Q: What chemical problem does this site pose?

A: The target, a DUF488 domain-containing protein from a Phycisphaerales bacterium, sets exposed leucines among lysines, arginines and polar loops. A binder has to cover greasy surface while giving any polar group it buries a partner. All structures and binding outcomes here are computed; none is measured.

Q: The target sequence is: MARELFTIGYQGTTIDTFIANLTTNNIDCVLDVRALPLSRKPGFSKTELARRLNLAEIQYVHFAELGTPKPIRENLKTTRDYSTFFRTMETYLAKQKDPIETAYNYIIKHKCCLMCFERFAAECHRKIVAVKIKERDGNGLKIKNI

The starting minibinder is: SEEELAAIFLEIAKAFKEEGMSPEDMLYKMKDAGLSDANLELFFRVLVENPPELFGPNEGSFARDLASNQ

Each variant alters the baseline, the best binder so far. What do the replacements D25E and Q70Y do?

A: The variant ranks about level, so the baseline stays. In the binder's second helix, position 25 loses its salt bridge to target K70. At the tail's tip, tyrosine gives up backbone hydrogen bonds but lies against target L36 and L38, perhaps an even trade.

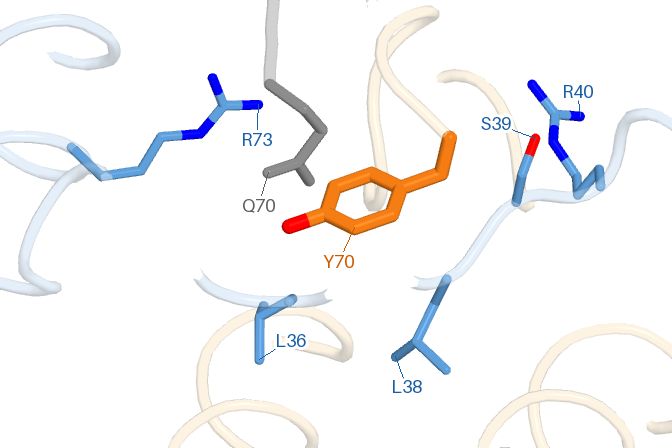
Q70Y near target L36 and L38, with the old binder overlaid on the new pose, the old side chain gray, the new orange and target residues blue. Throughout, dashed lines are the polar contacts of just the one model drawn; the text counts only contacts that most of the models share.

Q: And Y28Q with F44L?

A: This ranks far lower. Binder Y28, in the second helix, rests on target L36 and K70, whereas glutamine only grazes L36. Binder F44, in the third, spans target L38, S39 and R40; leucine reaches only L38. Losing both rings probably leaves this surface poorly covered.

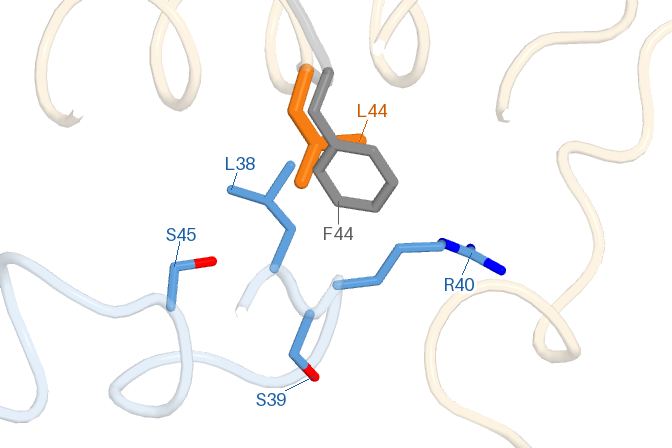
F44L beside target L38, S39 and R40.

Q: What about Y28K and L66F?

A: They are predicted to weaken binding greatly. No reliable pose emerges, so contacts cannot explain it, though the new lysine might be repelled by target K70.

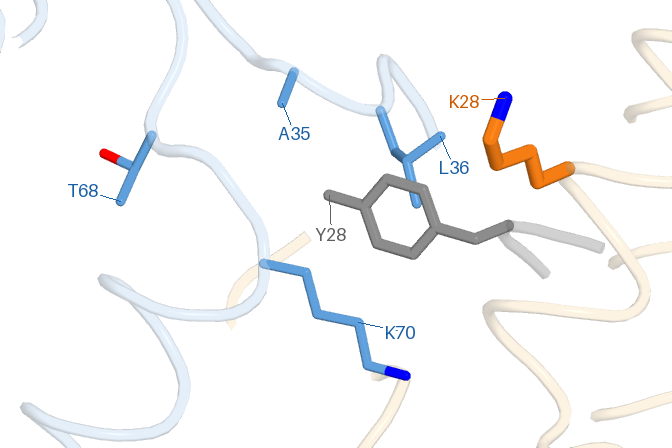
Y28K with target L36 and K70.

Q: How do E41Y and L66W fare?

A: Much lower in rank. Binder E41, in the third helix, hydrogen-bonds to target T47 and the backbone of K46 and T47; tyrosine merely touches target S45. In the fifth helix, tryptophan loses position 66's backbone bond to target R73 and finds no stable partner.

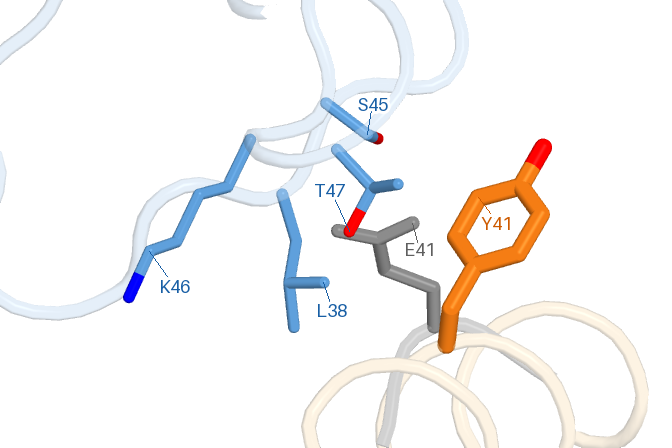
E41Y near target S45, K46 and T47.

Q: What happens with A63F and A67E?

A: The variant ranks higher and becomes the baseline. Binder F63, in the fifth helix, meets target R40 as alanine did. In the tail, A67 only touched target F117; glutamate adds hydrogen bonds to target Y10, S39 and the R40 backbone. A carboxylate suits such a cluster of donors, though either replacement may contribute.

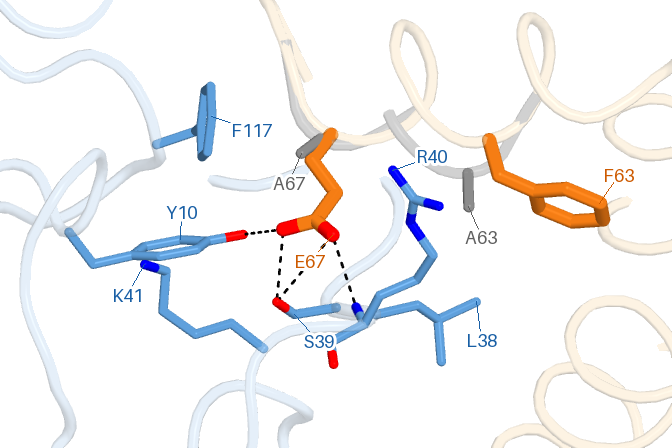
A67E and A63F among target Y10, S39, R40 and F117.

Q: And E41L with D65G?

A: Binding is predicted to weaken. Leucine cannot reproduce binder E41's hydrogen bonds and only brushes the target. Glycine at 65 keeps the backbone bond to target R73 but loses the baseline's salt bridge to target R80.

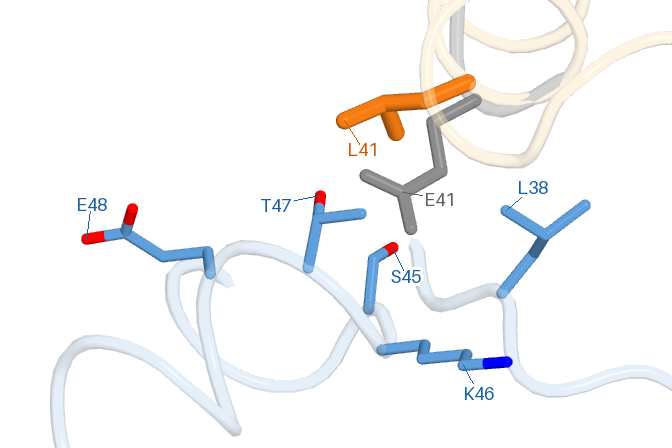
E41L beside target S45, K46 and T47.

Q: What if E41L comes with F44L?

A: That ranks far lower. Binder L41 touches target L38 and S45 without hydrogen bonding, L44 has no lasting contact, and binder D37 loses its salt bridge to target K46. The third helix seems to lose both polar and greasy anchors.

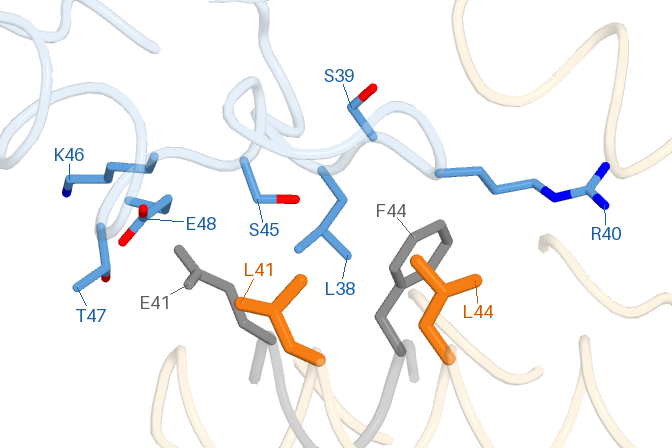
E41L and F44L near target L38, R40 and T47.

Q: How about K31E and E67D?

A: The pair ranks lower. Aspartate still bonds to target Y10 and S39 but misses the R40 backbone, plausibly because it is shorter. In the binder's second helix, glutamate at 31 only skims target L36, which lysine lay against.

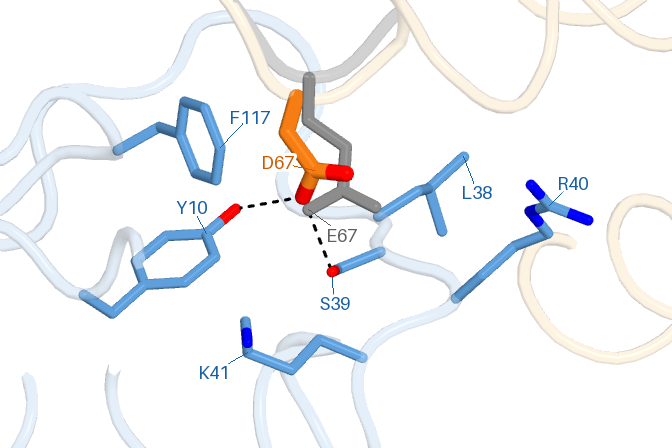
E67D among target Y10, S39 and R40.

Q: What do F44M and L66F do?

A: They are predicted to weaken binding. Binder F66 gains contact with target L36 and L38, but methionine at 44 keeps only L38, letting go of target S39 and R40. A flexible chain may substitute poorly for a flat ring there.

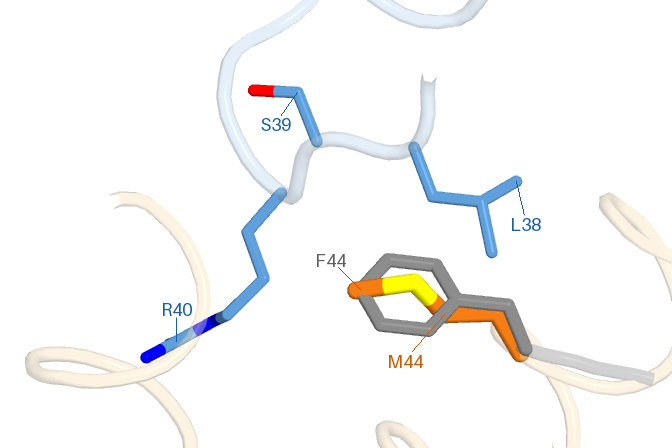
F44M beside target L38, S39 and R40.

Q: And E24T with E67S?

A: The rank falls a long way. Threonine, in the binder's second helix, loses the salt bridge to target R73. Serine at 67 touches target F117 but makes none of glutamate's hydrogen bonds, probably for lack of reach and charge.

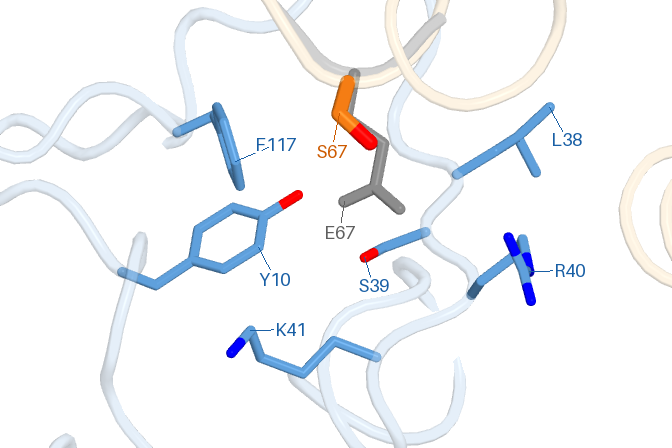
E67S near target Y10, S39 and F117.

Q: What comes of Y28F and E67I?

A: A large predicted weakening of binding. Binder F28 retains tyrosine's contacts and adds target A35 and R73. Isoleucine, however, cannot hydrogen-bond through its side chain, and binder residues 65, 66 and 68 lose their backbone bonds to target R73. Position 67 looks the likelier cause.

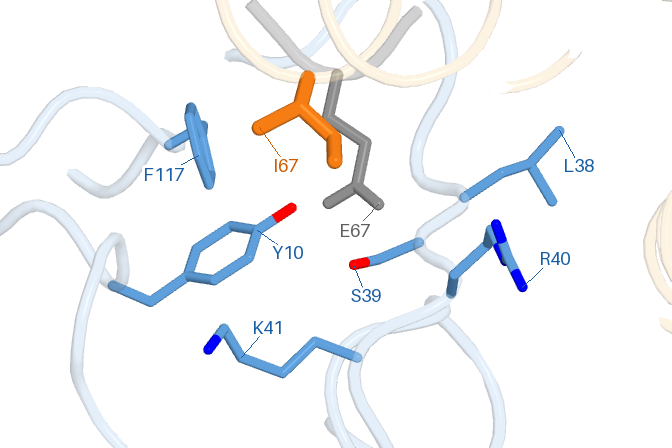
E67I near target Y10, S39 and F117.

Q: How do L66F and S68R fare?

A: This variant ranks higher and is carried forward as the baseline. Binder F66 adds nonpolar contact with target L36 and L38. In the tail, arginine keeps serine's contacts with target R73 and F117 and reaches target E123 for a salt bridge. Both look useful, but neither is tested alone.

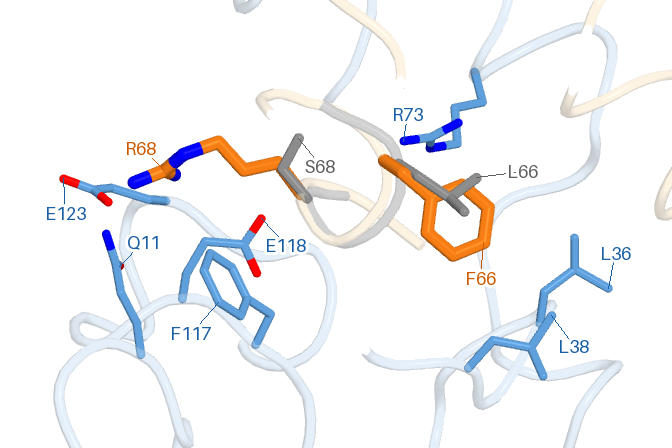
S68R and L66F with target L36, L38, F117 and E123.

Q: What about K29E and P52E?

A: The rank is essentially unchanged, and the baseline stays. These positions, in the binder's second and fourth helices, have no consistent target contact before or after.

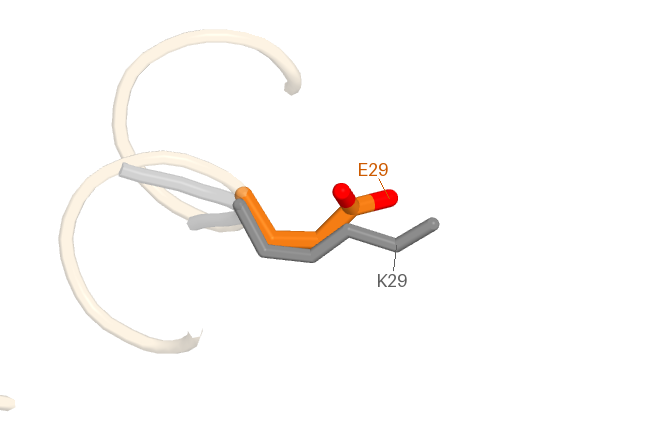
K29E, with no target residue near enough to draw.

Q: And Y28M with F44L?

A: It ranks lower. Binder M28 holds target L36 but loses K70, while binder L44 holds target L38 and S39 but loses R40. Both stay greasy, so ring size and shape probably matter too.

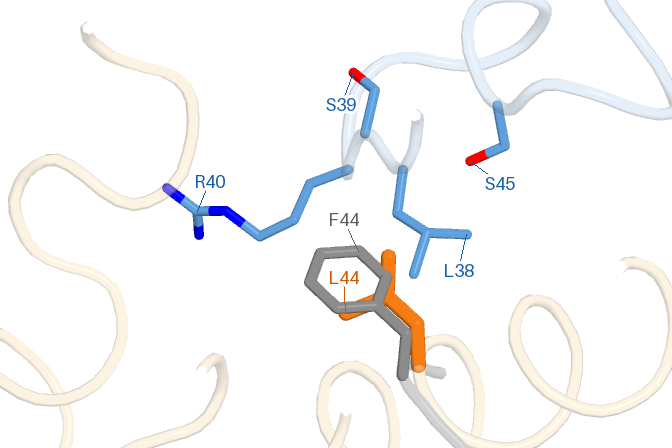
F44L beside target L38, S39 and R40.

Q: What do Y28L and R68K do?

A: Predicted binding weakens. Leucine touches the same target residues as tyrosine. Lysine at 68 keeps the charge and the contact with target F117, yet loses the E123 salt bridge and R73 backbone bond. Arginine's longer reach may matter.

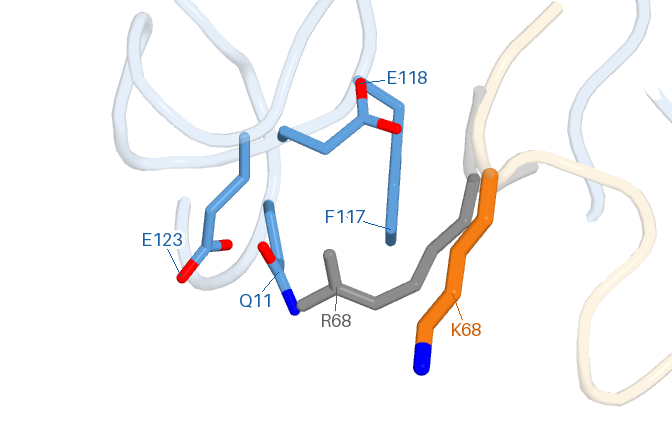
R68K near target F117 and E123.

Q: How about Y28D and E67Y?

A: They rank far lower, and the pose shifts. Binder D28 pairs with target K70 but abandons L36. Binder Y67 leans on target R40 without any of glutamate's hydrogen bonds, and binder F63 loses touch with R40.

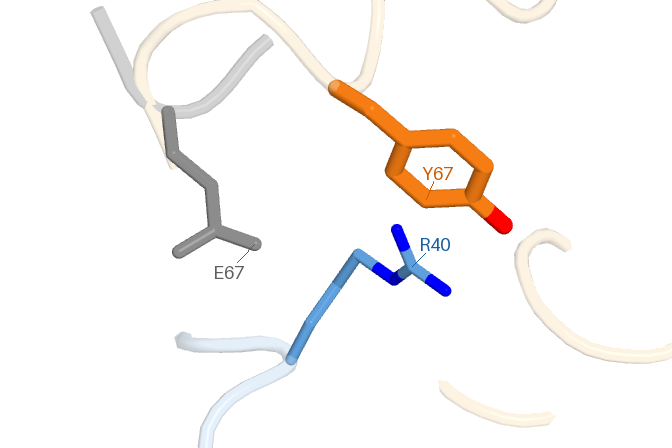
E67Y beside target R40, with the old binder overlaid on the new pose.

Q: What happens with D25N and N69T?

A: Predicted binding is about the same, so neither is kept. Binder N25 swaps the salt bridge to target K70 for a hydrogen bond and removes a like charge near target E74. In the tail, T69 drops side-chain bonds to target Y82, E118 and E123, gains one to R73, and preserves its backbone bonds.

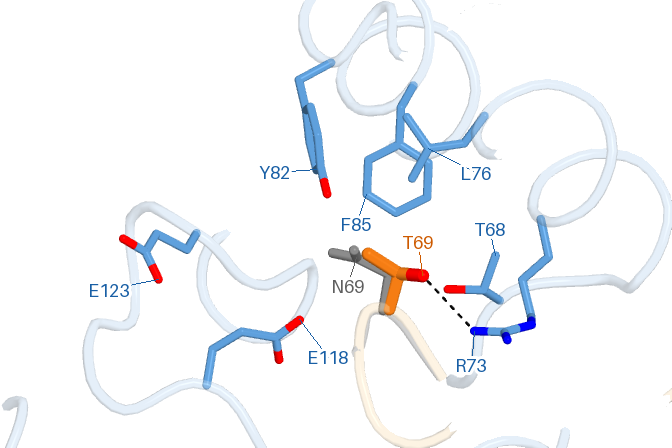
N69T among target R73, Y82, E118 and E123.

Q: And E24Y with N69K?

A: The variant ranks alongside the baseline, which stays. Tyrosine trades salt bridges to target R73 and K77 for contact with target L36, K70, R73 and E74. Binder K69 pairs with target E118, while binder R68 loses its bridge to E123. Gains and losses may cancel.

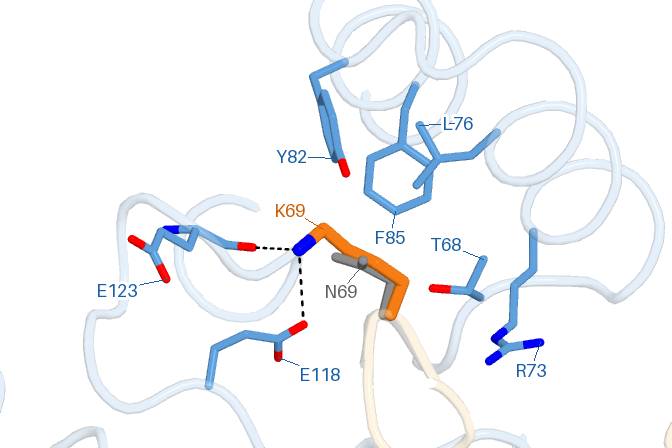
N69K among target Y82, E118 and E123.

Q: What do R64H and E67Y do?

A: Binding is predicted to weaken sharply. Binder position 64 only grazes target R40 with either side chain. Tyrosine at 67 again forfeits the hydrogen bonds to target Y10, S39 and R40, making it the more probable cause.

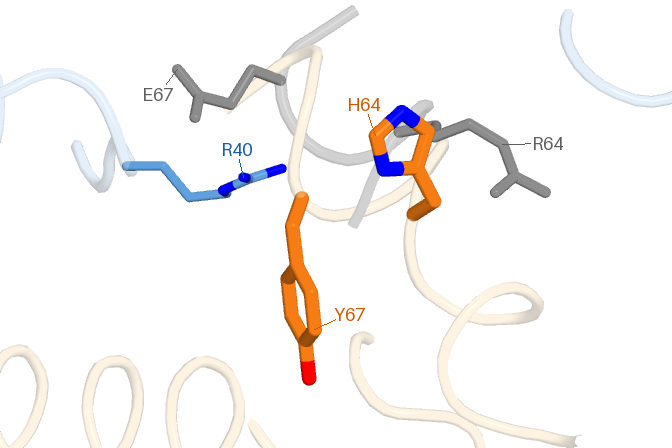
E67Y and R64H near target R40, with the old binder overlaid on the new pose.

Q: Which design is best overall?

A: The baseline carrying A63F, L66F, A67E and S68R. It ranks far higher than the start, with a confidently predicted interface.

Its sequence is: SEEELAAIFLEIAKAFKEEGMSPEDMLYKMKDAGLSDANLELFFRVLVENPPELFGPNEGSFFRDFERNQ

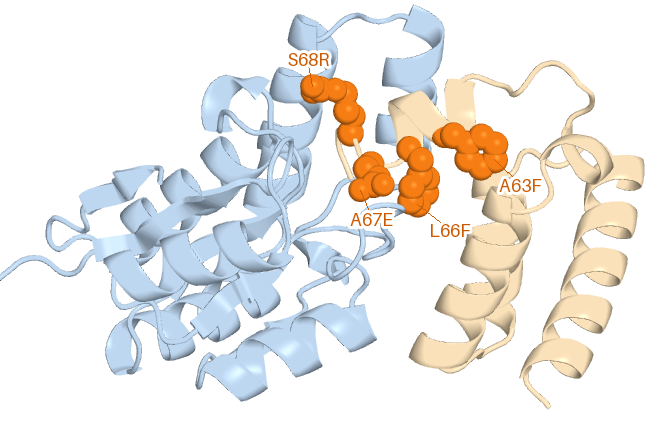
The final complex, target pale blue and binder pale orange, with side chains changed from the start as orange spheres.

Q: What does this target want from a binder?

A: The predictions favor aromatic cover over target L36 and L38, from binder Y28, F44 and F66. They favor glutamates where the target offers hydrogen-bond donors: binder E41 at target K46 and T47, and binder E67 at target Y10, S39 and the R40 backbone. The best design also sets binder F63 against target R40, pairs binder R68 with target E123, and bonds its tail backbone to target R73.

Binder positions 24, 25, 29, 52, 69 and 70 tolerate some replacements. Because replacements come in pairs, individual effects remain inferences, but the predictions argue against non-aromatic side chains at 28 and 44, lysine at 68, and exchanging the glutamate at 41 or 67 for anything shorter, greasy or aromatic.